The target is a DUF2513 domain-containing protein from Gammaproteobacteria.

Target sequence: MQRDMDLLREILLKLEGMSQQANSILTFKAGDLGIEGFTDDQVIYHFRLLADEGYIDQGGRPPLSGLMFRQLTWKGHDFADSVRDSEIWRKARGGALAAGGWTLDLIKDLAKGYVRKKLSDTTGIEL

Starting nanobody (both chains are numbered sequentially): DVQLVESGGGLVQPGGSLRLSCAYSGSTLRISFVDWYRQAPGKERELVAGIDYIYALSADSTNYADSVKGRFTISRDSAKNTVYLQMNSLKPEDTAVYYCNAELSGGGSLYDYWGQGTQVTVSS

Backbone model:
């Protein structure tokens, strides 16, 4: 299954908006995330990739067909904050593809660079 | 064949309103965003408004050029595969050919498409 960077972003943005209590674990089906245009298998695969890479704290080992979610990690929040703005996302995604391949770290670094440029252009202050 | 078809242009008096439509057909790929551009005679094409589809959230992200903020509204109807540009309080300087531009995504690739344009003329 090929990684889709739009799906990775959509999962993190959705999870960030979900309510959590300390040490609470949410259990749900992939469809409960409400991310249209992707199959349940795509959502599960990408969710587990994000968990394996330290973006999502699942709170434990999930069953084969379900999802578990406790909180976004610091890394998960940092990425979500970096790519929430759609103008920044378009630029970061385009830059990563132009580089001939992508990782979440590359996308995040590009997004932060575009934020610095946008801030400089708006305020006139070089950062 | 992927097609973007603009409609809704025409002649209108200053202060009037028009609603442009950009209808998408010919593919099952996901729409990432739709932008409206315009080009007046002797000028470069400029971005007017954009809508980014955010499927995980209940609201899409929209943006506008400063010259149209508060007068133009971009929206979509996914059931009809159509994006709208509602143009209110039109001014002579809004006279241009308006183009829709869509980015579609699928299989790890991005695809860019343009419509043929629709003329908007604001004149007394």
């Amino acid at each position: 299954m090929q990684r889709d960077m739009d799906l990775l972003r959509e999962i993190l943005l959705k999870l960030e908006g979900m309510s959590q209590q300390a040490n609470s674990i949410l259990t749900f089906k992939a469809g409960d995330l409400g991310i249209e245009g992707f199959t349940d298998d795509q959502v599960i695969y990408h969710f587990r990739l994000l968990a394996d890479e330290g973006y999502i704290d699942q709170g434990g080992r999930p069953p084969l067909s379900g999802l578990m979610f406790r909180q976004l990690t610091w890394k998960g929040h940092d990425f979500a904050d970096s790519v929430r703005d759609s103008e920044i996302w378009r630029k970061a995604r385009g830059g990563a593809l132009a580089a001939g391949g992508w990782t979440l770290d590359l996308i995040k670094d590009l997004a932060k660079g575009y934020v610095r440029k946008k801030l400089s252009d708006t305020t006139g202050i070089e950062l | 064949d992927v097609q973007l078809v603009e409609s809704g242009g025409g002649l209108v008096q200053p202060g009037g309103s028009l609603r442009l439509s950009c209808a998408y057909s010919g593919s099952t790929l996901r729409i990432s965003f739709v932008d409206w551009y315009r080009q007046a005679p002797g000028k470069e094409r400029e971005l007017v408004a954009g809508i980014d589809y955010i499927y995980a959230l209940s609201a899409d992200s929209t943006n506008y050029a400063d010259s149209v903020k508060g007068r133009f509204t971009i929206s979509r109807d996914s059931a009809k595969n159509t994006v709208y540009l509602q143009m209110n309080s039109l001014k002579p300087e809004d006279t241009a050919v308006y183009y829709c531009n869509a980015e579609l995504s699928g299989g790890g690739s991005l695809y860019d498409y343009w419509g043929q344009g629709t003329q908007v003329t604001v004149s007394s």

Every structure and effect described here comes from a computer prediction, not a measurement.

## Variant 1: CDR2

The mutations are p.Ile51Val/p.Asp52Leu/p.Ile54Pro/p.Tyr55Arg. In the parent, Asp52 forms a salt bridge with the target's Arg90 and rests against its Ser86, while Tyr55 hydrogen-bonds through its backbone to the target's Glu10. Both isoleucines only graze the target.

The predicted effect is strongly negative, with no reliable binding pose. Leucine cannot keep the salt bridge and proline may distort the loop, but neither is tested alone.

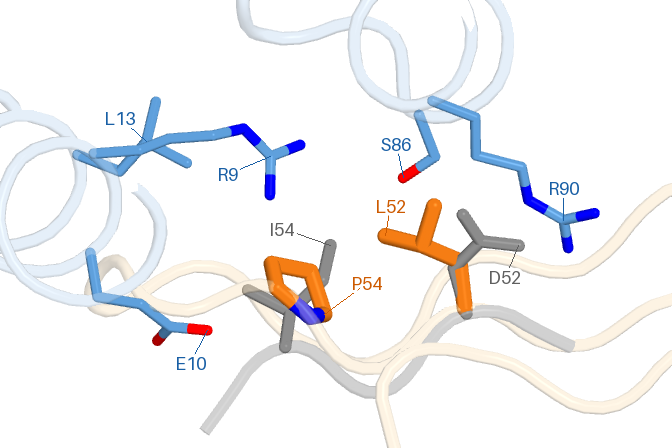
The p.Asp52Leu/p.Ile54Pro mutations laid onto the parent's pose near target Glu10, Ser86 and Arg90, with old side chains gray, new ones orange and target residues blue. Only one of the repeated predictions is pictured each time, with dashes for its possible hydrogen bonds; a bond that most other predictions lack is treated as absent in the text.

## Variant 2: CDR3

In p.Glu103Tyr/p.Ser105Tyr, tyrosines replace a glutamate paired with the target's Arg93 and a serine brushing its Asp6.

The predicted effect is large and negative, and the model cannot place the binder confidently. This parent may depend on that ion pair, or lack room for two rings.

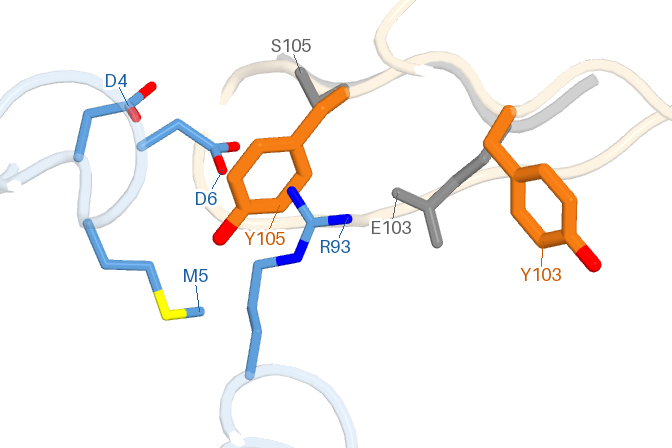
The p.Glu103Tyr/p.Ser105Tyr mutations on the parent's pose, near target Asp6 and Arg93.

## Variant 3: CDR1 and CDR3

Next is p.Ser32Asn/p.Glu103Tyr/p.Ser109Thr. Ser32 lightly touches the target's Asp6 and Arg93, Glu103 pairs with that arginine, and Ser109 has no stable contact.

A strongly negative predicted effect follows, again without a trustworthy pose. The mutation shared with variant 2 makes Tyr103 a suspect in this background.

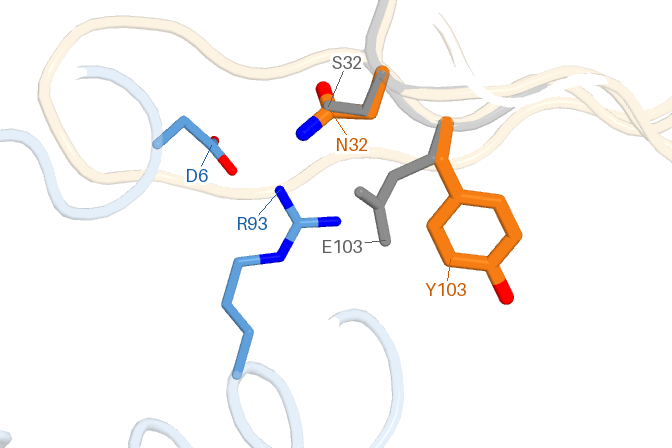
The p.Ser32Asn/p.Glu103Tyr mutations on the parent's pose, beside target Asp6 and Arg93.

## Variant 4: positions 52 and 56

With p.Asp52Trp/p.Ala56Leu, two residues grow. Asp52 pairs with the target's Arg90, and Ala56 nestles against its Glu10, Lys14 and Ile35.

The predicted effect is strongly negative, and no dependable pose emerges. Crowding and the loss of an acid are both plausible causes.

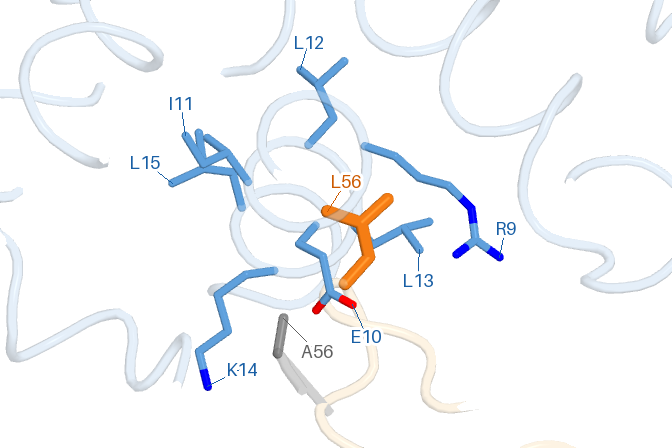
The p.Ala56Leu mutation on the parent's pose, beside target Glu10, Leu13 and Lys14.

## Variant 5: CDR1 and CDR2

This one carries p.Ser32Asn/p.Phe33Tyr/p.Asp52Glu/p.Tyr55Lys. On the target, Ser32 grazes Asp6, Phe33 and Asp52 engage Arg90, and Tyr55 lies against Glu10 and Glu36.

The predicted effect is negative. Glu52 finds the target's Arg9 and Ser86, and Tyr33 bonds to that serine's backbone. However, Lys55 keeps only the contact with target Glu36, and binder positions 55 and 56 both lose their backbone bonds to target Glu10. Loosening that anchor may outweigh the gains.

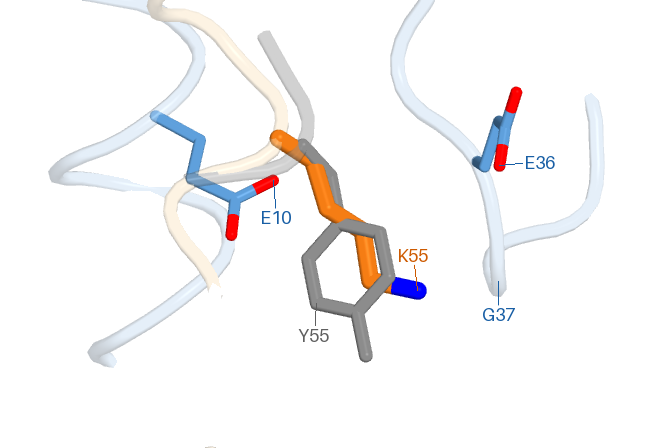
The p.Tyr55Lys mutation, with target Glu10, Glu36 and Gly37.

## Variant 6: positions 29, 32, 52 and 53

Here the set is p.Leu29Ser/p.Ser32Asn/p.Asp52Glu/p.Tyr53Arg. Leu29 has no steady partner, Ser32 and Tyr53 skim the target's Asp6 and Glu10 respectively, and Asp52 pairs with its Arg90.

The predicted effect is positive, and this becomes the parent. Asn32 hydrogen-bonds to the target's Asp6, the longer Glu52 reaches its Arg9 and Ser86, and binder Arg30 gains a salt bridge with target Glu10. Ser29 and Arg53 make only faint contact. Variant 5 also has Asn32 and Glu52, so the difference lies in the accompanying mutations, perhaps in sparing Phe33 and Tyr55.

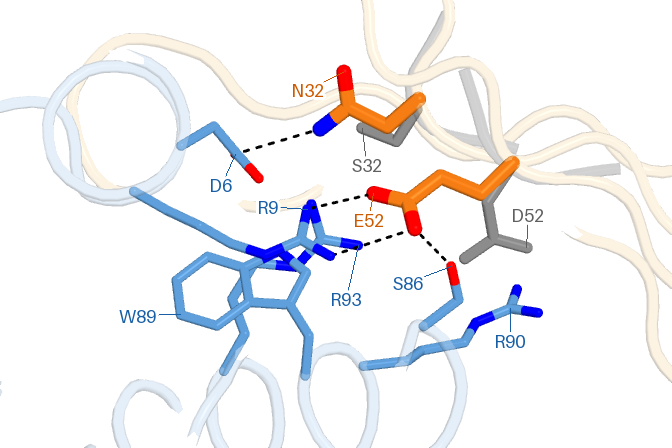
The p.Ser32Asn/p.Asp52Glu mutations, with target Asp6, Arg9, Ser86 and Arg90.

## Variant 7: positions 103 and 105

The pair p.Glu103Tyr/p.Ser105Tyr returns on the new parent, where Glu103 bridges the target's Arg90 and Arg93, and Ser105 hydrogen-bonds to its Asp6.

Its predicted effect is negative. Tyr103 hardly reaches the target's Arg93, and Tyr105 merely leans on its Asp6. The rings seem to offer too little in exchange for those polar bonds.

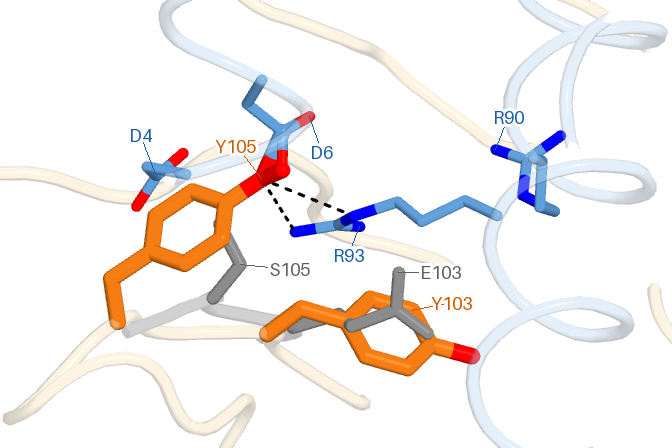
The p.Glu103Tyr/p.Ser105Tyr mutations, with target Asp6, Arg90 and Arg93.

## Variant 8: positions 28, 103 and 110

In p.Thr28Ile/p.Glu103Tyr/p.Leu110Tyr, Thr28 starts without a steady contact, Glu103 holds the target's Arg90 and Arg93, and Leu110 sits against its Arg93 and Leu97.

A positive predicted effect makes this the parent. Tyr103 now hydrogen-bonds to the target's Asp6 and packs against both it and Arg93. Tyr110 covers target Leu97, while Ile28 stays uninvolved. Tyr103 apparently depends on its neighbors, and may need the small Ser105 together with Tyr110.

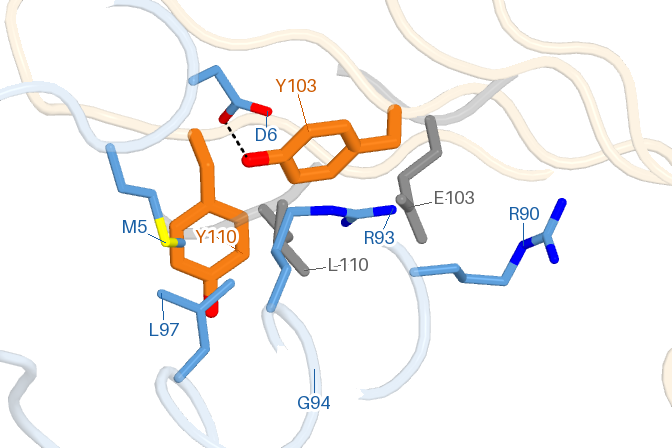
The p.Glu103Tyr/p.Leu110Tyr mutations, with target Asp6, Arg93 and Leu97.

## Variant 9: CDR2 and CDR3

The mutations are p.Glu52Asp/p.Ala56Ser/p.Tyr103Glu/p.Ser109Thr. On the target, Glu52 holds Arg9 and Ser86, Ala56 touches Glu10, Lys14 and Ile35, Tyr103 spans Asp6 and Arg93, and Ser109 brushes Gln2 and Asp4.

The predicted effect is heavily negative. Asp52 and Glu103 regain salt bridges to the target's Arg90 and Arg93, but Ser56 loses its Lys14 and Ile35 contacts, and binder Phe33 packs less widely. Restored ion pairs do not appear to compensate.

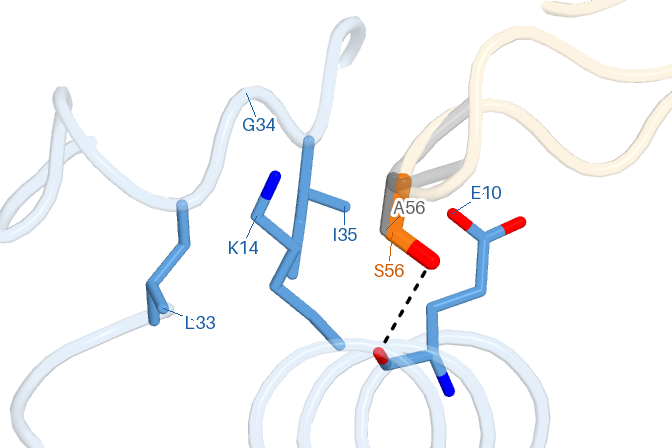
The p.Ala56Ser mutation, with target Glu10, Lys14 and Ile35.

## Variant 10: positions 52 and 110

The pair p.Glu52Gln/p.Tyr110Arg neutralizes the partner of the target's Arg9 and replaces the ring on its Leu97.

The predicted effect is strongly negative, leaving no credible pose. Glutamine cannot form the salt bridge, and arginine may be unwelcome near the target's Arg93. Either could be responsible.

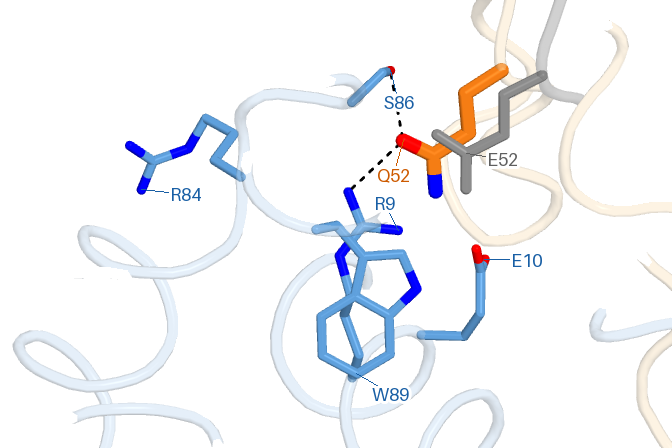
The p.Glu52Gln mutation, with target Arg9 and Ser86.

## Variant 11: positions 109 and 112

In p.Ser109Thr/p.Asp112Asn, the serine only skims the target's Gln2 and Asp4, and the aspartate has no lasting contact.

The predicted effect is positive, so both mutations are carried forward. Neither new side chain's contacts explain it. Nearby, binder Ser105 gains a hydrogen bond to target Asp4, and Tyr110 packs against target Met5 and bonds to its backbone, suggesting that CDR3 settles differently.

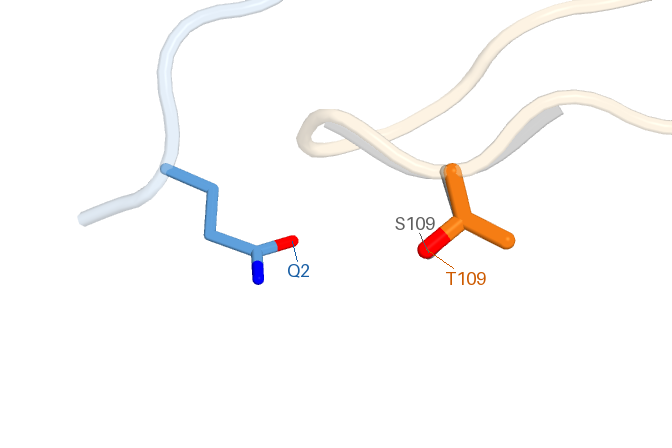
The p.Ser109Thr mutation, with target Gln2.

## Variant 12: the CDR3 tyrosines

With p.Tyr103Glu/p.Tyr110Pro, two rings go. Tyr103 engages the target's Asp6 and Arg93, and Tyr110 its Met5, Leu97 and Trp102.

The result is a large negative predicted effect. Glu103 pairs with the target's Arg93 but sits near its like-charged Asp6. Pro110 scarcely makes contact, and binder Phe33 loses much of its packing. Repulsion and lost surface probably both contribute.

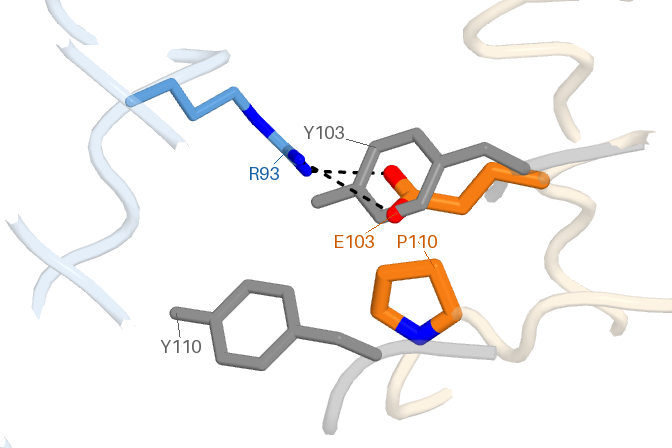
The p.Tyr103Glu/p.Tyr110Pro mutations, with the parent laid onto the new pose near target Arg93.

## Variant 13: positions 103 and 110

Here p.Tyr103Glu/p.Tyr110Leu restores the starting residues in place of the tyrosines that hydrogen-bond to the target's Asp6, Met5 and Trp102.

The predicted effect is strongly negative. Glu103 bridges the target's Arg90 and Arg93, and Leu110 meets its Arg93 and Leu97, but the tyrosines' hydrogen bonds vanish. This supports the two tyrosines as a pair, likely because they combine broad packing with hydroxyl groups.

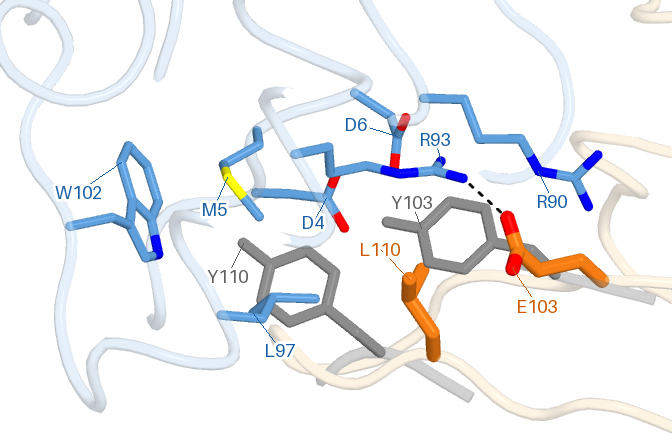
The p.Tyr103Glu/p.Tyr110Leu mutations, with target Met5, Asp6, Arg93, Leu97 and Trp102.

## Variant 14: all three loops

The set is p.Ser29Gly/p.Arg30Leu/p.Gly50Ala/p.Gly108Lys. Arg30 pairs with the target's Glu10 and bonds to its Glu36 backbone, and Gly108 bonds through its own backbone to target Asp4. Ser29 and Gly50 graze the target's Gly37 and Arg90.

The predicted effect is sharply negative. Leu30 keeps its packing on the target's Gly37 and Phe38 but loses both polar links, and Lys108 drops the bond to target Asp4. These losses are the likeliest causes.

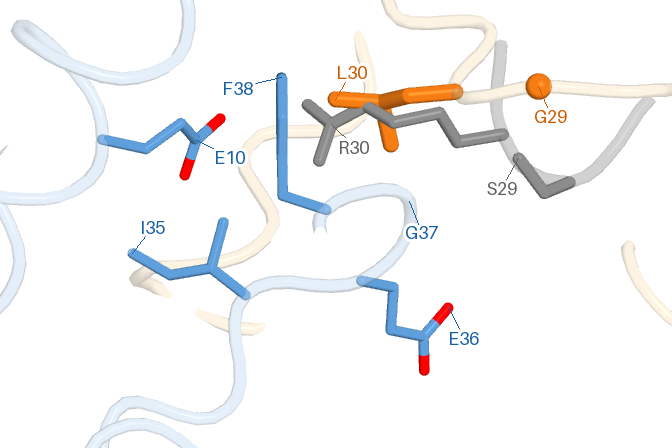
The p.Ser29Gly/p.Arg30Leu mutations, with target Glu10, Glu36, Gly37 and Phe38.

## Variant 15: positions 106 and 109

In p.Gly106Arg/p.Thr109Glu, charged residues replace a glycine brushing the target's Asp4 and Phe38 and a threonine brushing its Gln2.

The predicted effect is negative. Neither finds a steady partner, binder Tyr110 gains contacts with the target's Asp4 and Asp6, and CDR2 loses contacts with its Lys14. A reshaped CDR3 may be shifting the whole binder.

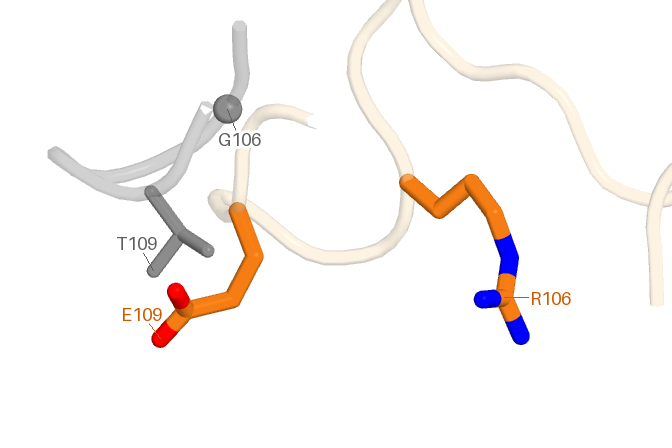
The p.Gly106Arg/p.Thr109Glu mutations, with the parent laid onto the new pose and no target residue close enough to draw.

## What the predictions favor

Variant 11 is the best overall. It combines the mutations of variants 6, 8 and 11, and is predicted to be far better than the start, with a confidently modelled interface.

Final sequence: DVQLVESGGGLVQPGGSLRLSCAYSGSISRINFVDWYRQAPGKERELVAGIERIYALSADSTNYADSVKGRFTISRDSAKNTVYLQMNSLKPEDTAVYYCNAYLSGGGTYYNYWGQGTQVTVSS

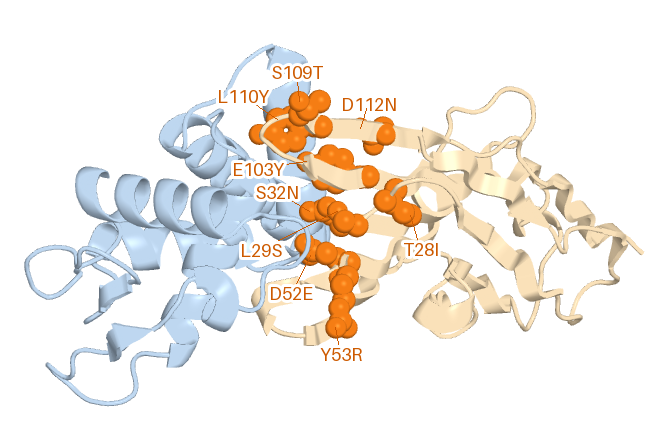
The final complex, with the target pale blue, the binder pale orange and side chains that differ from the start as orange spheres.

The predictions favor complementary charges: binder Arg30 at target Glu10, Glu52 at target Arg9, and Asp35 at target Arg90. They favor aromatics across the target's helices, with binder Phe33 against Ser86, Trp89, Arg90 and Arg93, Tyr103 between Asp6 and Arg93, and Tyr110 against Met5, Leu97 and Trp102.

The target's Asp4 and Asp6 suit neutral hydrogen-bond donors, supplied by binder Asn32, Ser105 and the backbones of Gly107 and Gly108. Binder Tyr55 and the small Ala56 hold the CDR2 backbone against target Glu10.

Avoid removing the charges at binder positions 30 and 52, enlarging residues 56, 105, 106 or 108, or giving up the two CDR3 tyrosines. Every variant changes several residues, so these preferences are inferred from combinations and can depend on the parent.